The target is a DUF86 domain-containing protein from Bacillota.

Target sequence: MYGRCDDINNLNIDLLQQKSTDIIYARKLLNKYAKIPIRAFLADETVISAANYQLIVAIEAAQNICNHLAARVAKKAPTSYSDCYLILRDEGIISDELGSSLAKMAKFRNLLVHKYGNIDNAIVYNIISSGQLDYFNLFLEAVKKLVEE

Starting antibody Fv (heavy chain H: and light chain L:, each numbered sequentially; target residues carry no prefix): VH: DVQLQESGPSLVKPSQTLSLTCSVTGDSVTRGRWSWIRKFPGNRLEYMGYVDFKGRTFYNPSLKSRISITRDTSKNQYYLDLNSVTTEDTATYYCANLNKNYWGQGTLVTVSA VL: DIVLTQSPATLSVTPGNSVSLSCRASQSIKELLHWYQQKSHESPRLLIKFATTLQSGIPSRFSGSGSGTDFTLSINSVETEDFGMYFCQQHKTENWTFGGGTKLEIK

Co-folded model of the target and the binder:
């Protein structure tokens, strides 16, 4: 079955809304943790664990949205988490900068999950405190525009 | 295999509209961003703009009042219209999809009285 | 608008020697810069994407470096088929601006 114009509009709105809400909640908590001074953050294993978990939640929710758009709009199956965002960029759904940034975040997810080599928590703090979480907001804006069109 | 092929007149008179067609095979103009680029004598490249999978457009501000990029999804083609041309619009015109690295072979358009 | 300034405008080289071509952006474009080669009567050929990633099928004597505002394309041991025009292009904004180009010619 090849795609038709109505296939572009056959999006699972409930999925998109649920995962968007997950991202928004995760960002809210991560922003709270980013207000903690870095020395206090690095000294608190409970906060570190919470930040790592919420970052994974945001990354996984964005990934679920990406996989859905890749399937329904791009008609392609990603070969990796990061490839999904490059598919969306190639199809014009997201900008080159946004695609590159989200693909990097997807690769970082593997470090968070597997903890190989004991992840440097200063890197996690930099991600949550340096404005890089704004790429999730830009992604949600791109999804909103796609849905409203 | 994906192929992009430019077609249209090779000679256009000043003040007229330059109109080109890009015929796409192997991929669909309903997906991606489809661009026009031109190369001037002297080897300078200028990005002109695109039409995307939703039919939205971006135009280089230097051309915005004169340029239109449209598409026909039933023919799998997209088009360049450049109004009010002058001899400074003499160039080789390429259709391209830069994200996917597709390029047409280019067509020389000369603007001359 | 982002301006990309390439230097030098023309570079004369004896085959076998190595060269470096410069592209400077008027503001930070991170790594969102691509390098193209264009030979006479041909369409542009993508060499390097995202500043440093060699495009599939491009010889390893080509490499890219830099980020932010300063970018370099290097050709190790130039071959006769390498002569032609080289362009950088930014993808940070939707106006996918090209640099003015560097002509690589035989010395």
């Amino acid at each position: 079955m090849y795609g038709r114009c109505d296939d572009i509009n056959n999006l699972n709105i409930d999925l998109l809304q649920q995962k968007s809400t997950d991202i928004i909640y995760a960002r809210k908590l991560l922003n709270k943790y980013a207000k903690i001074p870095i020395r206090a953050f690095l000294a608190d294993e409970t906060v570190i664990s919470a930040a790592n978990y919420q970052l994974i939640v945001a990354i996984e929710a964005a990934q679920n949205i990406c996989n859905h758009l890749a399937a329904r709009v791009a008609k392609k199956a990603p070969t990796s988490y990061s490839d999904c965002y490059l598919i969306l960029r190639d199809e014009g759904i997201i900008s080159d900068e946004l695609g590159s940034s989200l693909a990097k975040m997807a690769k970082f997810r593997n470090l968070l999950v597997h903890k190989y080599g004991n992840i440097d928590n200063a890197i996690v703090y930099n991600i949550i405190s340096s404005g890089q979480l704004d790429y999730f907001n830009l992604f949600l804006e791109a999804v909103k525009k796609l849905v409203e069109e | 295999d994906v192929q992009l092929q430019e077609s249209g007149p090779s000679l256009v008179k000043p003040s007229q509209t330059l109109s080109l067609t890009c015929s796409v095979t192997g991929d669909s103009v309903t997906r991606g961003r489809w661009s026009w680029i031109r190369k001037f004598p002297g080897n300078r490249l200028e990005y002109m703009g695109y039409v995307d999978f939703k039919g939205r457009t971006f135009y280089n501000p230097s051309l915005k009042s004169r340029i239109s990029i449209t598409r026909d999804t039933s023919k799998n083609q997209y088009y360049l219209d450049l109004n009010s041309v002058t001899t400074e619009d003499t160039a080789t015109y390429y259709c391209a999809n830069l994200n996917k690295n597709y390029w047409g072979q280019g067509t020389l358009v000369t603007v001359s009285a | 608008d982002i301006v990309l300034t390439q230097s030098p405008a023309t570079l004369s080289v004896t085959p076998g020697n190595s060269v470096s071509l410069s592209c400077r952006a008027s503001q930070s474009i991170k790594e969102l810069l691509h390098w193209y080669q264009q030979k006479s009567h041909e369409s542009p050929r993508l060499l390097i994407k995202f500043a440093t990633t060699l495009q599939s099928g491009i010889p390893s004597r080509f490499s890219g470096s830099g980020s932010g505002t300063d970018f370099t394309l290097s050709i190790n041991s130039v071959e006769t088929e390498d002569f032609g025009m080289y362009f950088c292009q930014q993808h940070k904004t939707e106006n996918w601006t090209f640099g003015g180009g560097t002509k690589l010619e035989i010395k």

All structures and binding effects described here are computational predictions, not measurements.

In the first round, replacing H:Arg31 with Leu in CDR-H1 is computed to be favorable. Both side chains pack against Glu91 in a target helix, and the arginine forms no salt bridge there despite the opposite charges. A compact nonpolar side chain may provide that packing without the cost of partly burying a charge, although the contacts alone do not explain the gain. H:Leu31 enters the running best.

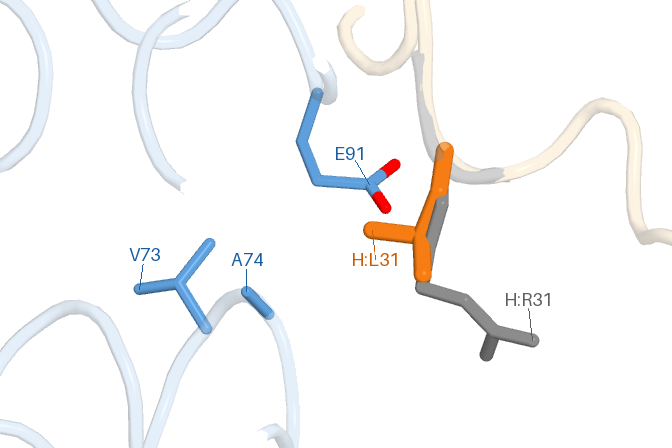
H:Arg31 to Leu beside Val73 and Glu91, with the old side chain in gray, the new one in orange and target residues in blue. Dashes in these pictures mark polar contacts in a single prediction; only those that persist from model to model count as bonds in the text.

Round 2 combines H:Thr30 to Ser with H:Leu31 to Asn and is expected to reduce affinity. Neither residue at position 30 has a stable target contact. At position 31, the packing on Glu91 gives way to glancing contacts with Val73 and Glu91. Looser packing may contribute, but the two replacements cannot be separated, and neither is kept.

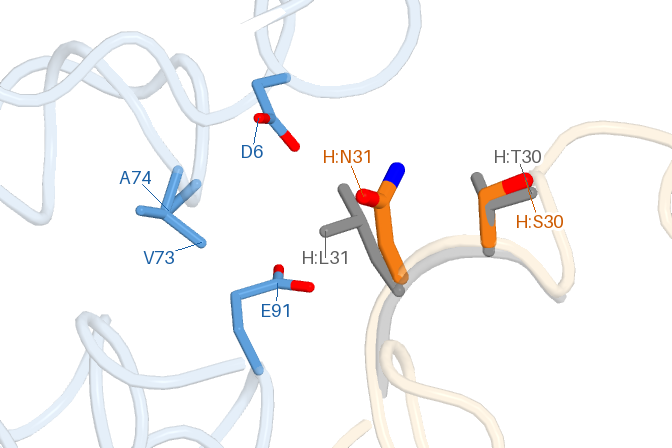
H:Thr30 to Ser and H:Leu31 to Asn, shown with Asp6, Val73, Ala74 and Glu91.

H:Arg56 to Tyr, in CDR-H2, is computed to be neutral in round 3. The arginine packs on the C-terminal Glu149 and forms a salt bridge with it, whereas the tyrosine only grazes it. Elsewhere, H:Asn99 gains packing on Arg89. The salt bridge appears dispensable, perhaps because ion pairs at a chain terminus tend to be solvent-exposed. The running best is unchanged.

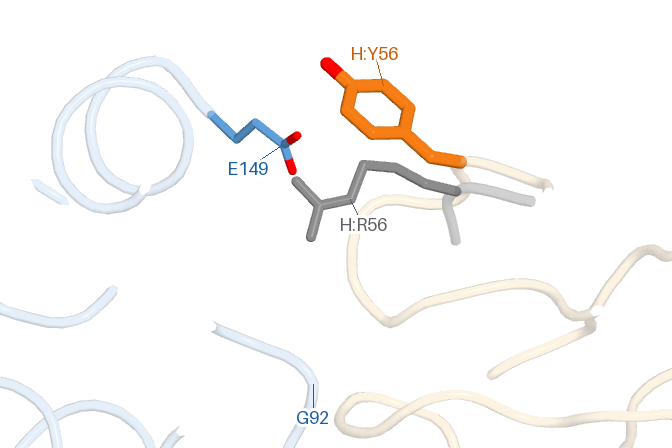
H:Arg56 to Tyr, shown with Gly92 and Glu149.

In round 4, H:Phe53 to Ile is expected to leave affinity about the same. This CDR-H2 ring rests on a nonpolar patch formed by Ile8, Gly92, Ile93 and Leu146. The smaller isoleucine only brushes the last three, along with Val73 and Glu91. A new hydrogen bond from H:Lys54 to the Leu146 backbone may offset the lost packing. The replacement is not retained.

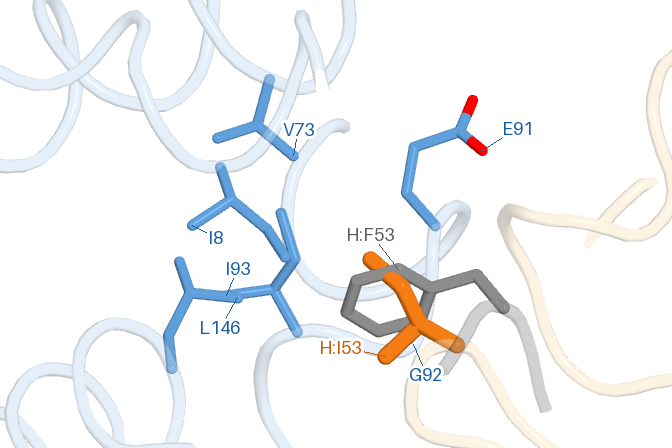
H:Phe53 to Ile among Ile8, Val73, Gly92, Ile93 and Leu146.

Round 5 pairs H:Phe53 to Tyr with L:His34 to Tyr, a combination computed to be favorable. H:Tyr53 preserves the packing on Gly92, Ile93 and Leu146, though not on Ile8. In CDR-L1, where the histidine had no stable target contact, the longer L:Tyr34 reaches Asp96 with a hydrogen bond. H:Lys54 exchanges its packing on Glu149 for hydrogen bonds to the backbone of Leu146 and Glu148, and H:Asn99 packs on Arg89. Either replacement could be responsible for the gain, and both are carried forward.

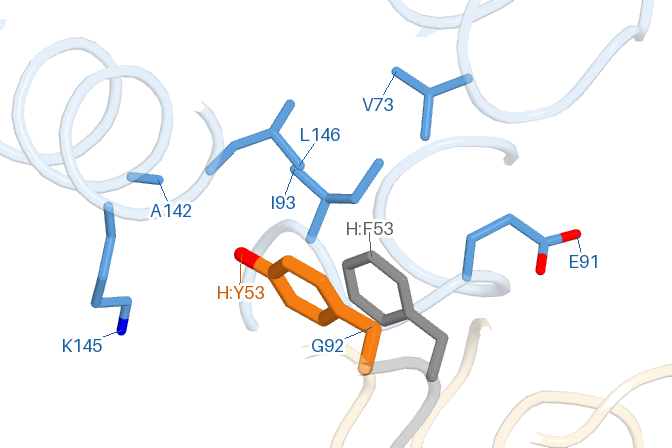
H:Phe53 to Tyr, shown with Gly92, Ile93, Lys145 and Leu146.

No appreciable change in affinity is expected from L:His91 to Arg in round 6. This CDR-L3 residue continues to pack on Asp96, and its hydrogen bond to that residue becomes a salt bridge. However, the new positive charge also lies near Arg89, so attraction and repulsion may cancel. L:His91 stays.

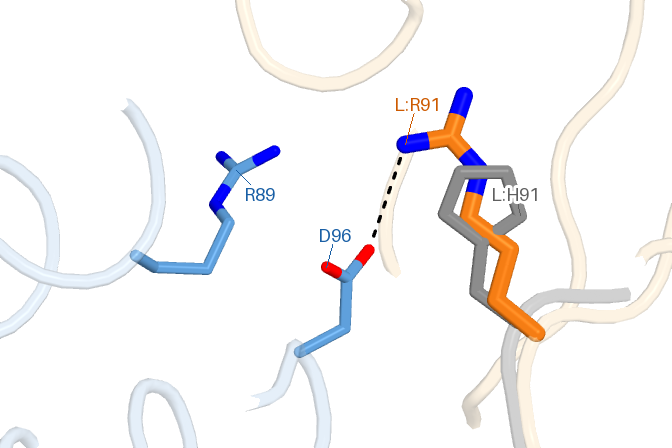
L:His91 to Arg near Arg89 and Asp96.

Round 7, L:Leu32 to Phe in CDR-L1, is computed to be strongly unfavorable. The leucine packs against Asp96 and Glu97 on a target helix, and the phenylalanine keeps both contacts while adding Ser100. The contacts thus give no direct explanation, although a bulky, rigid ring might strain the surrounding polar interactions. The replacement is discarded.

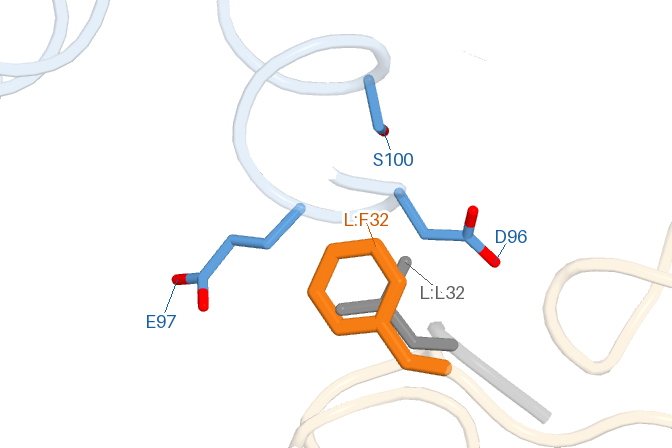
L:Leu32 to Phe against Asp96, Glu97 and Ser100.

In round 8, L:Leu32 to Met is expected to reduce affinity, though less sharply. Methionine packs on the same Asp96 and Glu97 as leucine. The difference may lie in shape or flexibility, since a long, unbranched side chain loses more freedom when held in place. The running best keeps L:Leu32.

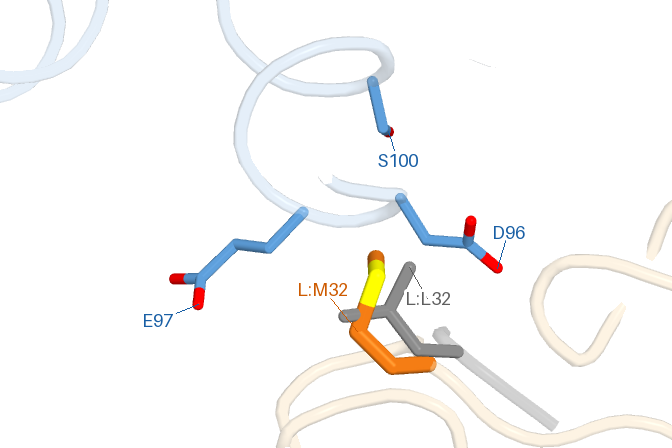
L:Leu32 to Met against Asp96, Glu97 and Ser100.

Together, H:Asn99 to Ser and L:Tyr34 to Asp are computed to be unfavorable in round 9. H:Asn99, in CDR-H3, packs on Arg89 and Asp90 and hydrogen-bonds to Asp96 and, through a backbone interaction, to Arg89. Serine retains only the packing on Asp90. The short, acidic L:Asp34 makes no stable target contact, so Asp96 loses two hydrogen-bond partners at once. This plausibly accounts for the result, without showing which loss matters more. Neither replacement is adopted.

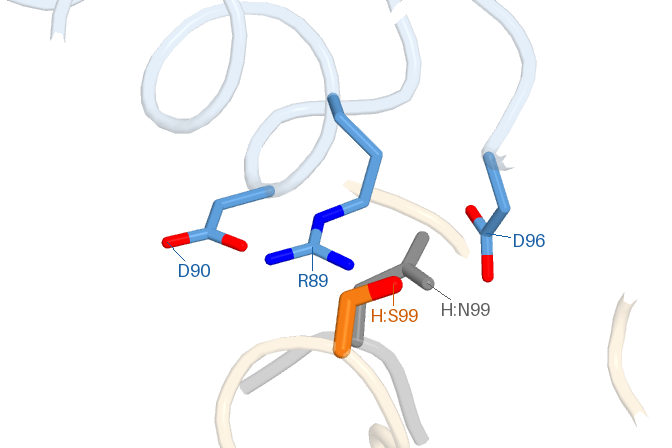
H:Asn99 to Ser, shown with Arg89, Asp90 and Asp96.

Round 10 introduces H:Leu31 to Asn with L:Leu32 to Ile and is computed to be roughly neutral. H:Leu31 packs on Val73 and Glu91 in the running best, while asparagine merely skims Glu91. L:Ile32 keeps the contact with Glu97 but not Asp96. L:Phe50 gains packing on Leu86, and H:Asn99 loses it on Asp90. The contacts do not explain why these losses are tolerated, and the result cautions against blaming H:Asn31 alone for round 2. Both leucines remain.

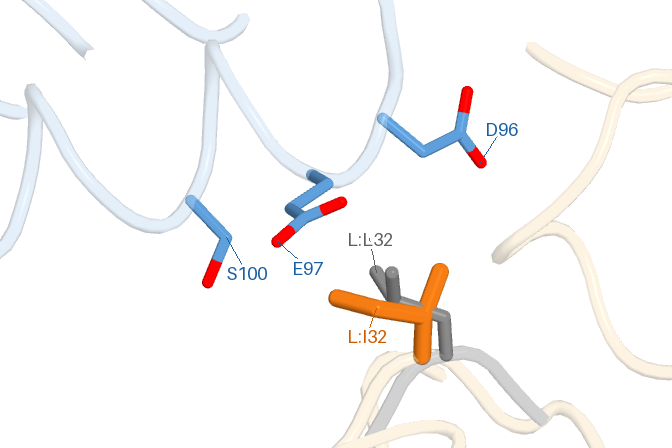
L:Leu32 to Ile, shown with Asp96, Glu97 and Ser100.

Lower affinity is expected for L:Lys92 to Tyr in round 11. The CDR-L3 lysine both packs on Glu97 and forms a salt bridge with it. Tyrosine preserves only the packing, and an added contact between L:Phe50 and Leu86 does not make up the difference. Charge pairing therefore appears to matter here, and the lysine is retained.

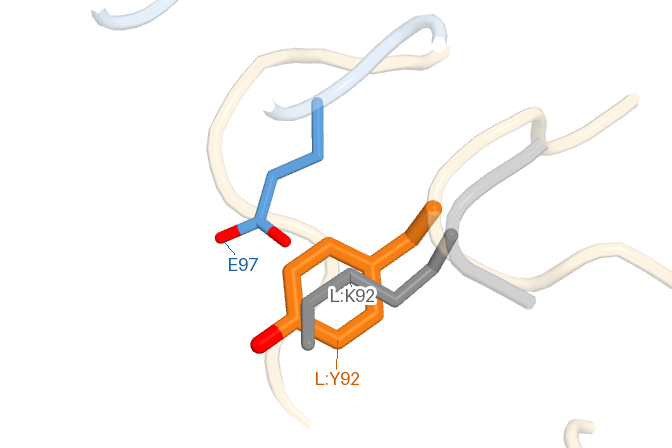
L:Lys92 to Tyr beside Glu97.

In round 12, H:Gly32 to Lys together with L:Lys92 to His is computed to be strongly unfavorable. No reliable bound structure is predicted, so the new contacts cannot be described. In the running best, H:Gly32 of CDR-H1 forms a backbone-to-backbone hydrogen bond with Glu91, a close approach that may leave no room for a long side chain. A mostly uncharged histidine would also be a poor substitute in the Glu97 salt bridge. Either or both could be at fault, and both are dropped.

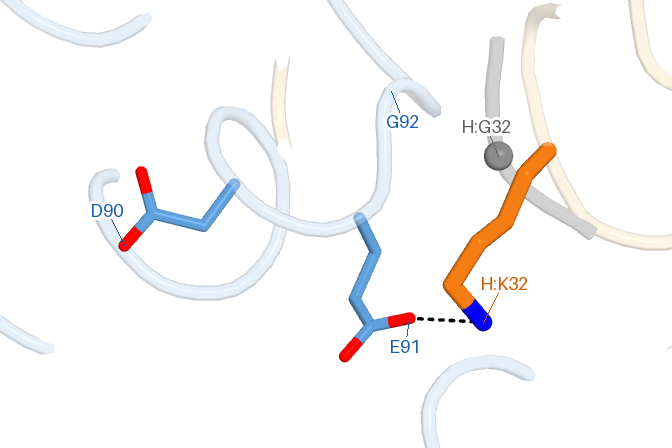
H:Gly32 to Lys, shown with Asp90, Glu91 and Gly92.

Round 13 combines H:Tyr53 to Met with L:Glu31 to Arg and is expected to reduce affinity. Methionine still packs on Gly92 and Ile93 but loses Leu146. H:Lys54 also gives up its contacts with Leu146 and Glu148 and returns to Glu149, while L:Phe50 gains packing on Leu86. In CDR-L1, the charge reversal removes a hydrogen bond to Ser100 and a salt bridge with Lys104, leaving no stable contact. Losses at both sites may contribute, and the running best stands.

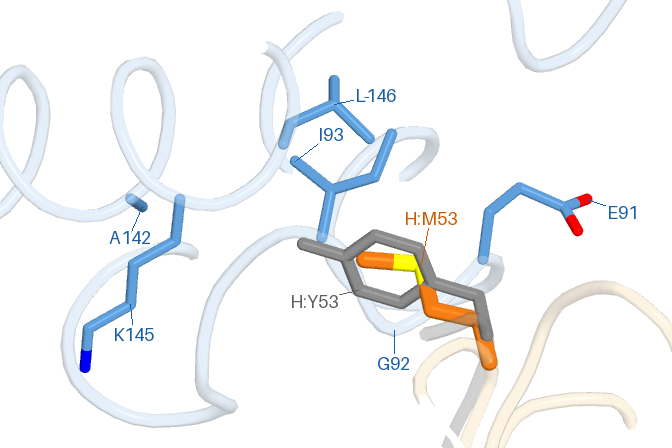
H:Tyr53 to Met, shown with Gly92, Ile93, Lys145 and Leu146.

H:Arg56 to His is computed to be favorable in round 14. In the running best, the arginine now packs on Lys145, bringing two positive charges together. Histidine keeps the packing and probably relieves the repulsion. Lys145 also gains a salt bridge with H:Asp52, packing from H:Tyr53 and a hydrogen bond from H:Lys54 to its backbone. The neutral result for tyrosine in round 3 came in a different setting, where the arginine was paired with Glu149. H:His56 is retained.

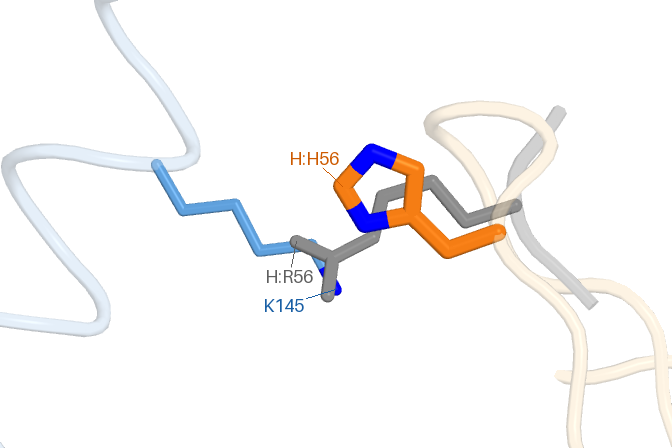
H:Arg56 to His beside Lys145.

The best design overall carries H:Arg31 to Leu, H:Phe53 to Tyr, H:Arg56 to His and L:His34 to Tyr. Its interface is predicted with confidence, and its affinity is expected to be much higher than that of the starting Fv.

Final sequences: VH: DVQLQESGPSLVKPSQTLSLTCSVTGDSVTLGRWSWIRKFPGNRLEYMGYVDYKGHTFYNPSLKSRISITRDTSKNQYYLDLNSVTTEDTATYYCANLNKNYWGQGTLVTVSA VL: DIVLTQSPATLSVTPGNSVSLSCRASQSIKELLYWYQQKSHESPRLLIKFATTLQSGIPSRFSGSGSGTDFTLSINSVETEDFGMYFCQQHKTENWTFGGGTKLEIK

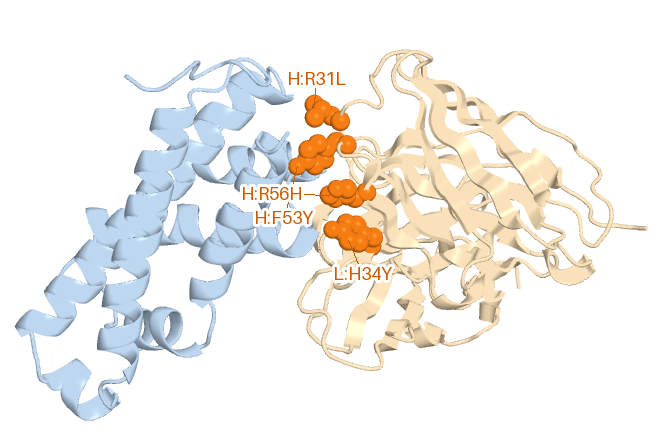
The final complex, with the target in pale blue, the binder in pale orange and side chains that differ from the start as orange spheres.

For this target, the predictions favor hydrogen-bond donors around Asp96 (H:Asn99, L:Tyr34 and L:His91), a positive charge facing Glu97 (L:Lys92) and an acidic residue facing Lys104 (L:Glu31). They suit leucine at H:31 against Val73 and Glu91, and a tyrosine at H:53 over Gly92, Ile93 and Leu146. Near Lys145, they favor histidine over arginine at H:56, with H:Asp52 supplying the countercharge. Glycine is the safer choice at H:32, where the backbones meet. The support for H:32, H:53, H:99, L:31 and L:34 is less certain because it rests on paired replacements. The predictions argue against phenylalanine or methionine in place of L:Leu32 and against giving up the L:Lys92 salt bridge, and they show no benefit from a new positive charge at L:91, close to Arg89.